Reading a minibinder interface on a Bacillales recombinase

An arginine with a tryptophan on one side and an aspartate close by marks this site on a Bacillales protein that contains a resolvase/invertase-type recombinase catalytic domain. Nearby runs a target helix rich in hydrophobic side chains. The binder has 81 residues, arranged in three helices.

Target sequence: MGKQHKAAIYIRANTGCALKKQEEQIQRFIASKELSVFDVYSDSGYSGNDFKRPEIRRLFADMKEGKFQYIVVWRLDRLSRSCRDILTLIDNELEPRKIKLLISSCDIESSTPEGRMFVALQGIFAEYEQGITGS

Starting binder sequence: GLSPAERRRLRIKAEIRTLRIVIKNLRAYIKSVKEEQANPEDEADAKASGGGNLTQEQLDEFLAMVEKEYNARIAELQALL

A model of the two together, with the target as the first chain:
């Protein structure tokens, strides 16, 4: 019973201070949700443009072994800057395994209509940024 | 069961609620990016954030654009109730 409510924390930042701040915020969020932490997966100094980071890969391996039921990130852009990769992950990996993605800064769950809309909006936001900055 | 008209009203109300939730969450997201930009200790991570290479004015402009569009849609939906 308690074990079916386990959450994987994923954090990604360029500094240890930022990683610590993300983890502390997420830990408070998880405590408010009656979830327990399975493990913390931390990538330092990687871009979020794909899923080829060592700790996200370890998270996915543990996911496939059924070790947790939730993935919690502070903001969506910590998991990936690619809306397409996030939607593909949700549809092809998370939903079939009954795993929920929670976004602690916005109290969003990916499986809801508002969660899916927010993921799509992040893609529009990325295109807006690229159009202005030329990235 | 509900009548077709009652089902339509519930779907309209649900869409309005969804749009309001998304606006609230976008506002919170942009606030968090702006807070990173304002704190020197967070500067490197602000630039790595989605939208982090935009100025605070450009972030506000994006939020206002989405709010304008979503609020217009909400008004259209409310007129159908």

All structures and outcomes here are computed predictions, untested by experiment. Each design makes one edit to the best design so far and is compared with it, and an edit is carried forward only where stated.

1. What does N25F, an aromatic ring in place of an amide on the binder's first helix, do? It is expected to leave affinity about the same. The asparagine lies against target C106, I108 and F118, and phenylalanine trades C106 for E114. Binder L26 and I30 gain packing while binder Y29 loses its hydrogen bond to target D77, so gains and losses may cancel.

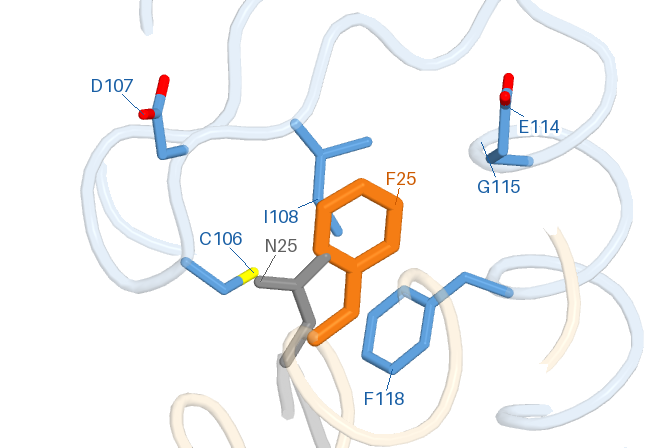
N25F is shown with the old side chain in gray, the new one in orange, and target residues including C106, I108, E114 and F118 in blue. In every panel, a dashed line is a polar contact in that particular model; a bond that most other predictions lack is treated as absent in the text.

2. How does the design fare with S32W, farther along that helix? Affinity is expected to fall sharply. Serine hydrogen-bonds to target R75, whereas tryptophan rests against W74 and R75 without that bond. Binder Y29 also loses touch with target F118 and Q122, which suggests that the bulky ring disturbs its neighbours.

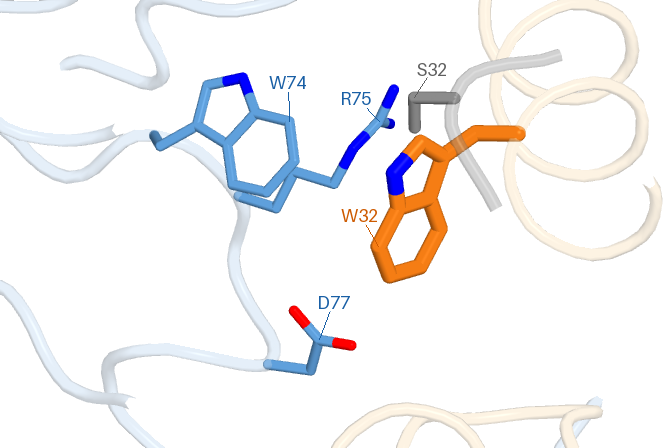
S32W is shown beside target W74, R75 and D77.

3. What follows from T18L, which makes a small polar side chain larger and hydrophobic? The edit is expected to reduce affinity. Both residues touch target P113, E114 and M117, so the contacts do not explain the loss.

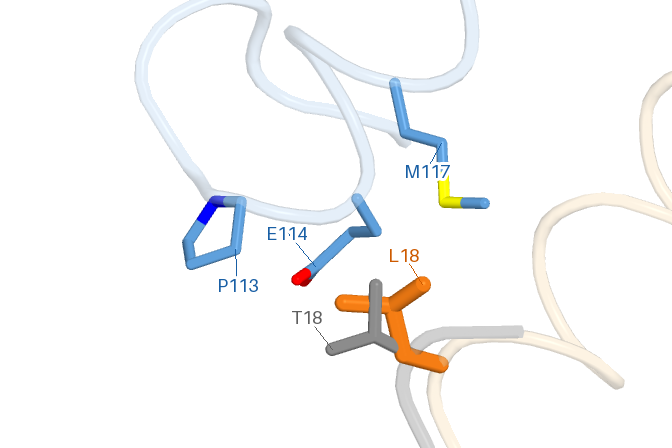
T18L appears with target P113, E114 and M117.

4. What happens when V33E places an acid near target R75? A large reduction in affinity is expected. Valine only grazes R75, and glutamate forms a salt bridge with it but also approaches the negative charge of target D77. Hydrogen bonds from binder Y29 to D77 and binder S49 to R75 disappear. Repulsion and lost bonds probably outweigh the new bridge.

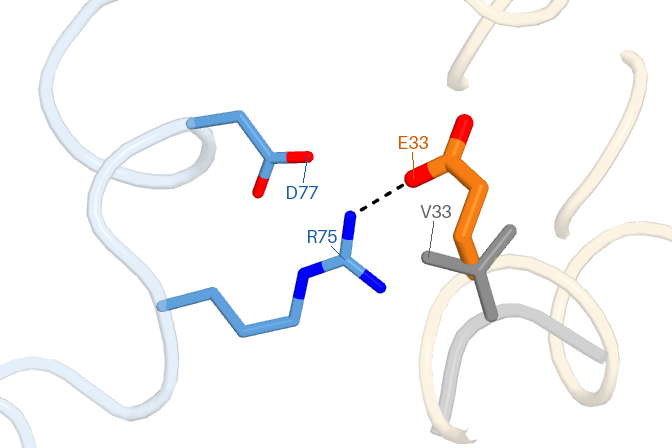
V33E is drawn with target R75 and D77.

5. Does trimming a first-helix side chain with V22A matter? It does, and is expected to reduce affinity. Valine touches target E114 and M117, but alanine reaches only M117, probably leaving this patch less well filled.

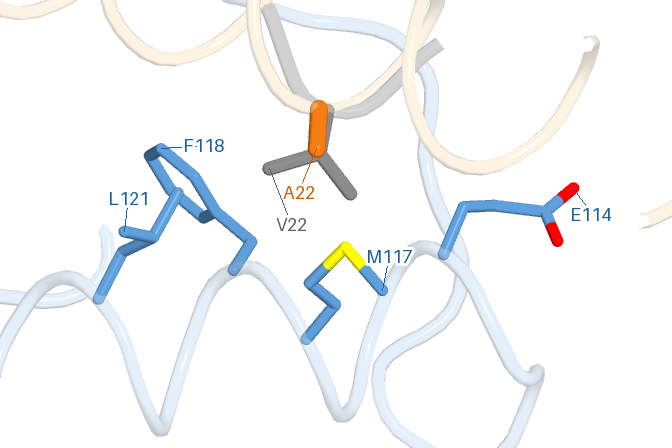
V22A is shown near target E114, M117, F118 and L121.

6. What about Y29V, which swaps an aromatic side chain for a short branched one? This is expected to reduce affinity greatly. Tyrosine fits against target R75, F118, Q122 and F125 and hydrogen-bonds to D77. Valine keeps only F118, apparently lacking the reach and the polar tip to link the hydrophobic and charged parts of the site.

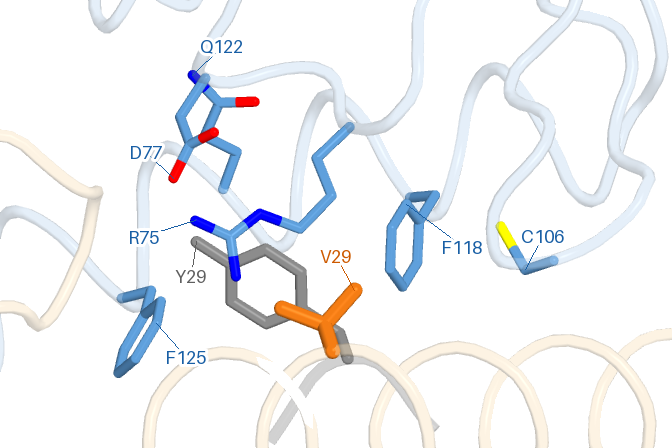
Y29V appears among target R75, D77, F118, Q122 and F125.

7. How does A48R, on the binder's second helix, affect the design? Little change in affinity is expected. Alanine lightly brushes target N14, R78 and R81. Arginine hydrogen-bonds to the backbone of target G45 and Y46, and its own backbone bonds to R78. The cost of ordering a long, flexible side chain may offset these bonds.

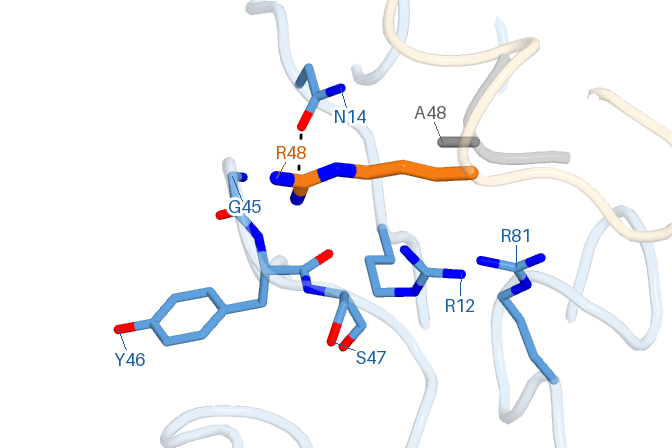
A48R is shown with target N14, G45, Y46 and R81.

8. What does the unbranched side chain of T18M bring? Like leucine, it is expected to reduce affinity, again with the same target partners, P113, E114 and M117. A compact side chain may suit this spot better, though the contacts give no clear reason.

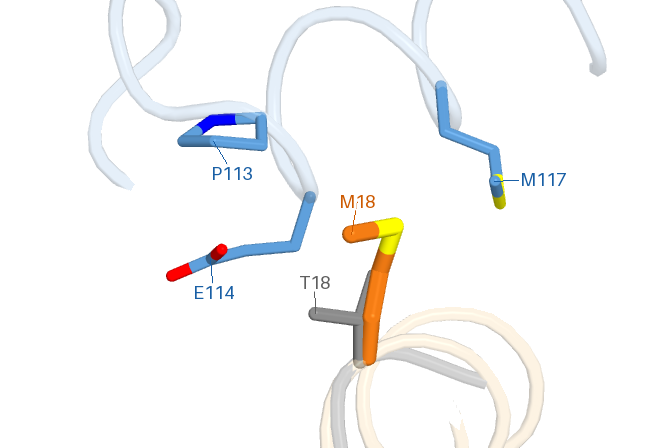
T18M is drawn beside target P113, E114 and M117.

9. What comes of G50I, which adds a side chain to the loop after the binder's second helix? It is expected to enhance affinity. The backbone hydrogen bond to target D77 survives, and isoleucine now nestles against D77, R81, F125 and A126. Filling space that glycine leaves empty probably outweighs losses elsewhere, such as binder L54's contact with F125. G50I is carried forward in the best design so far.

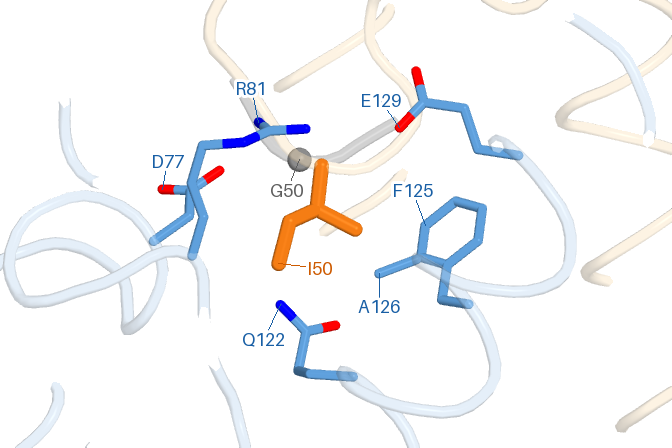
G50I appears among target D77, R81, F125 and A126.

10. Does lengthening an acidic loop residue with D42E make a difference? Affinity is expected to hold steady. Either acid forms a salt bridge with target K21, so the extra length seems unimportant. Nearby, binder D45 gains a hydrogen bond to target T15 while giving up bonds to N14 and R78.

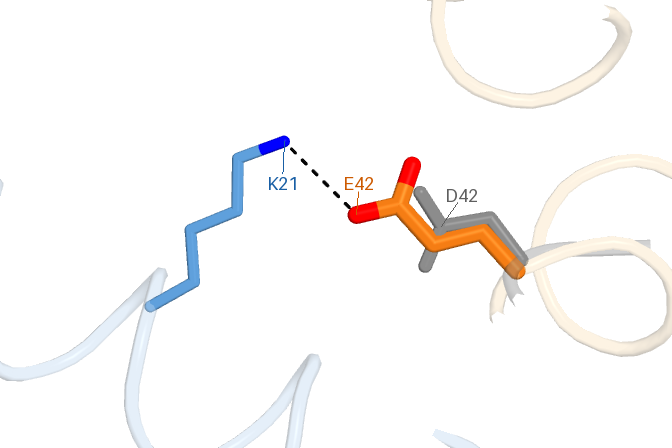
D42E is shown with target K21.

11. What happens when N53G removes a side chain from the loop before the third helix? No appreciable shift in affinity is expected. Asparagine hydrogen-bonds to target E129 through both side chain and backbone. Glycine retains the backbone bond, suggesting that the side-chain bond adds little.

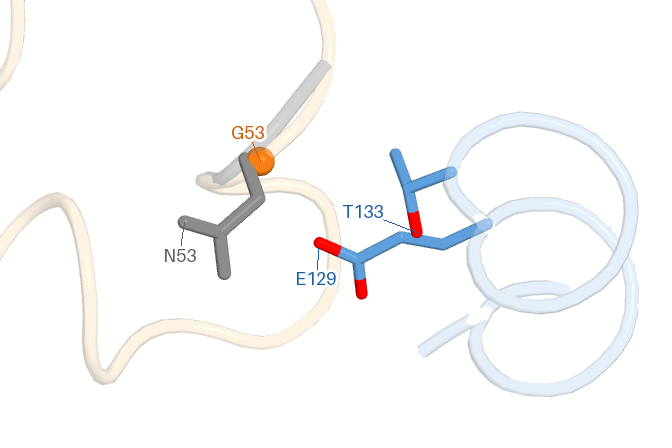
N53G is drawn near target E129 and T133.

12. How does Y29R, a positive charge facing target D77, turn out? Reduced affinity is expected. Arginine forms a salt bridge with D77, but it gives up tyrosine's packing against target Q122 and F125 and sits near the like charge of R75. Taken with Y29V, this points to the value of an uncharged ring with a polar tip.

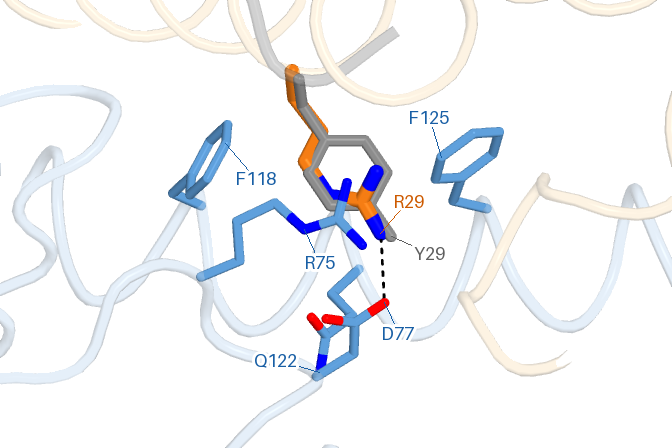
Y29R appears with target R75, D77, Q122 and F125.

13. What is the effect of shrinking a first-helix residue with N25A? The edit is expected to enhance affinity. Alanine keeps the contacts with target C106, I108 and F118, while binder I21, V22 and S32 gain packing against target I108, F118 and W74, respectively. Since phenylalanine brings no gain here, small size may be what helps, letting the helix settle more snugly. N25A joins G50I in the best design so far.

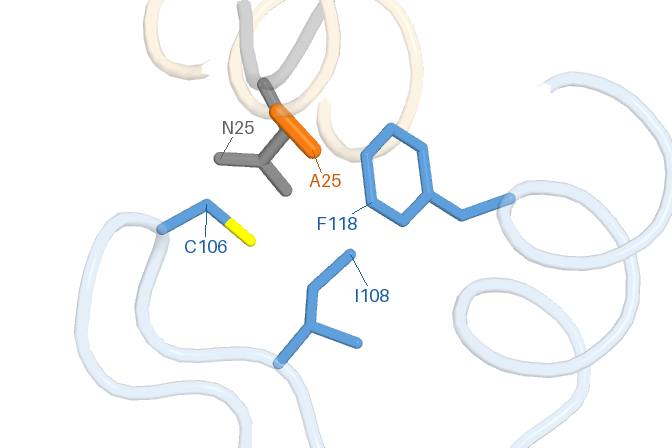
N25A is shown beside target C106, I108 and F118.

14. Does N53H, which puts an imidazole ring in the loop, change anything? Expected affinity stays much the same. Histidine, like glycine, loses the side-chain hydrogen bond to target E129 and keeps the backbone one, again implying that the main chain matters more here.

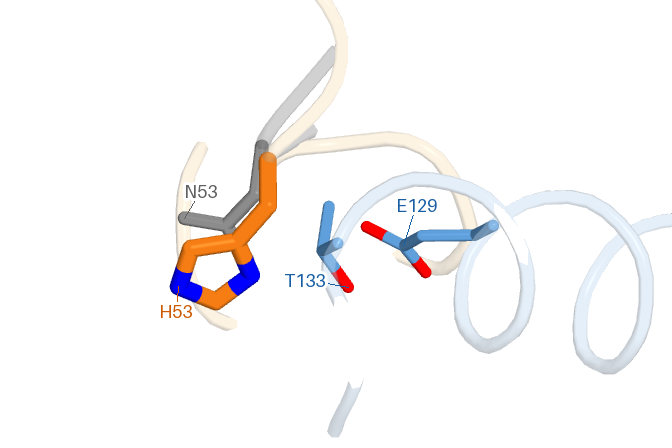
N53H is drawn with target E129 and T133.

15. What does N39E do in the loop after the binder's first helix? It is expected to be roughly neutral for affinity. Asparagine only skims target K21, and glutamate finds no lasting partner. Binder E41 picks up a salt bridge with K21, perhaps too exposed to water to add much.

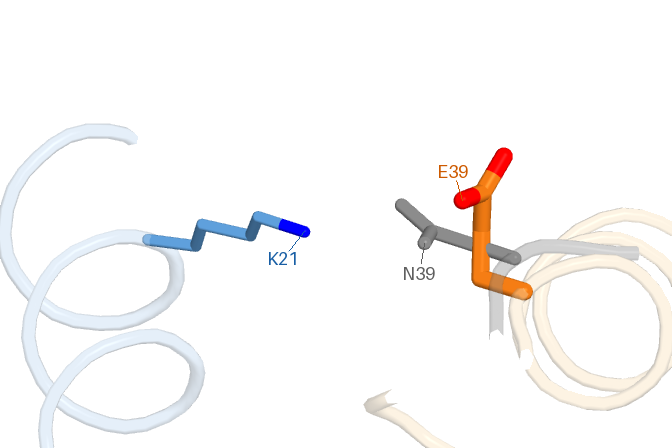
N39E appears near target K21.

16. What if E36Q removes a charge at the end of the first helix? Affinity is expected to remain about level. The salt bridge to target R75 becomes a hydrogen bond, and packing against W74 persists. A neutral polar partner seems sufficient here.

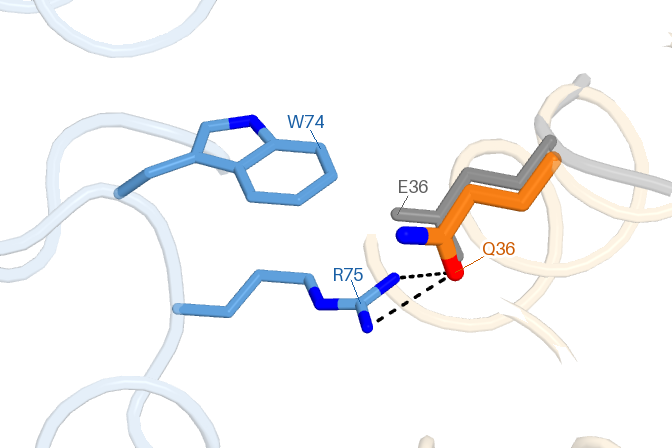
E36Q is shown with target W74 and R75.

17. How does an acid on the second helix, A48D, compare with alanine? The two are expected to have similar affinity. Aspartate keeps the backbone hydrogen bond to target R81 and adds salt bridges with R12 and R78, while binder A25 loses contact with target I108. Stripping water from the charges may cost as much as pairing them returns.

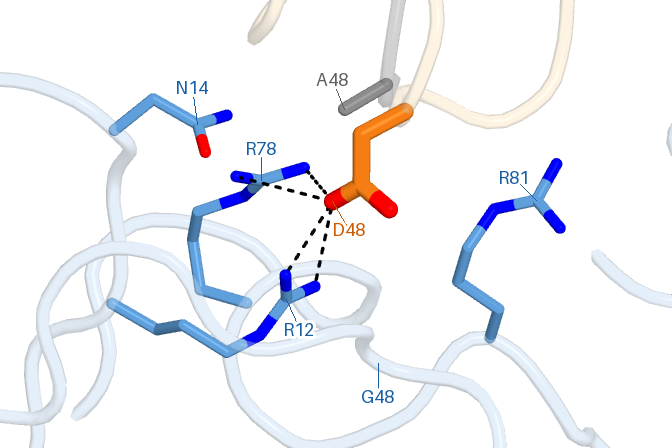
A48D appears among target R12, R78 and R81.

18. What results from enlarging a hydrophobic first-helix residue with L26F? Expected affinity is essentially unchanged. Leucine touches target L121, and phenylalanine also reaches F118 and F125. Binder F62, however, loses contact with target I124, so the ring may simply redistribute the packing.

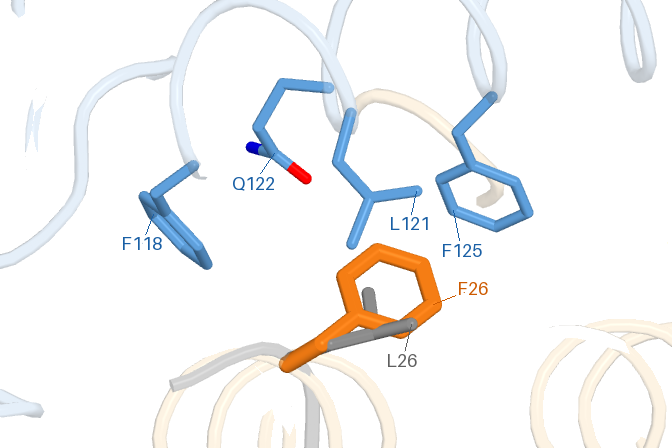
L26F is drawn beside target F118, L121 and F125.

19. Where does Q58D, a shorter, charged residue on the third helix, leave the design? Its expected affinity is about the same. Glutamine makes only glancing contact with target Y128 and I132. Aspartate rests against I132, but this seemingly peripheral contact brings no clear benefit.

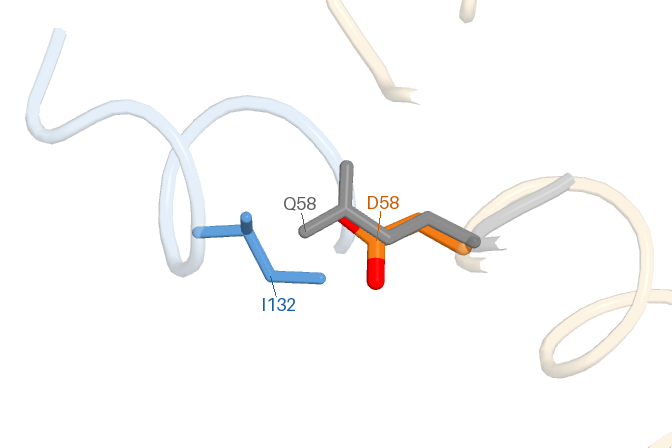
Q58D is shown with target I132.

The best design overall is N25A/G50I. Together these edits are expected to enhance affinity greatly over the start, and the interface is predicted with confidence.

Final binder sequence: GLSPAERRRLRIKAEIRTLRIVIKALRAYIKSVKEEQANPEDEADAKASIGGNLTQEQLDEFLAMVEKEYNARIAELQALL

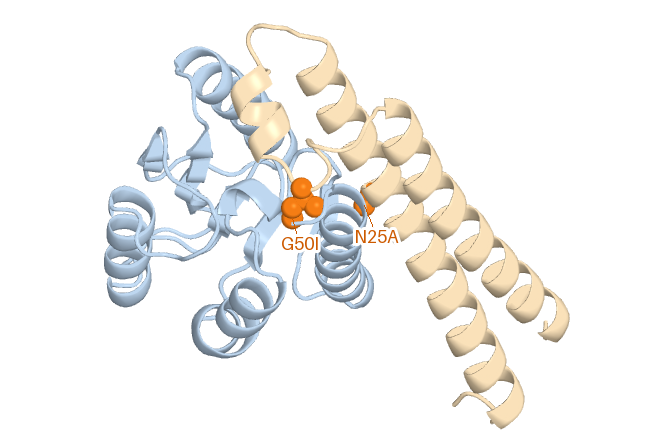
The whole complex shows the target in pale blue and the binder in pale orange, with the N25A/G50I side chains as orange spheres.

What does this target want from a binder? The predictions favor a first helix that fits closely along target P113, E114, M117 and F118, with threonine at binder position 18, valine at 22 and a small alanine at 25. Tyrosine at 29 is central, packing against target F125 while hydrogen-bonding to D77, and a small polar serine at 32 suits target R75. In the loop, isoleucine at 50 adds packing around target F125 and A126, and the backbone of binder residues 51 to 53 holds target E129. Binder L26, L54, L59, F62, M65, V66 and Y70 cover the target's hydrophobic helix, though of these only L26 is varied.

The predictions tolerate the edits tried at binder positions 26, 36, 39, 42, 48, 53 and 58, where added salt bridges and hydrogen bonds bring no clear gain. They argue against longer hydrophobic side chains at 18, trimming 22, a bulky ring at 32 and replacing the tyrosine at 29 with valine or arginine. They also disfavor the charges tried at 29 and 33, where a side chain that attracts one member of the target's R75 and D77 pair comes close enough to repel the other.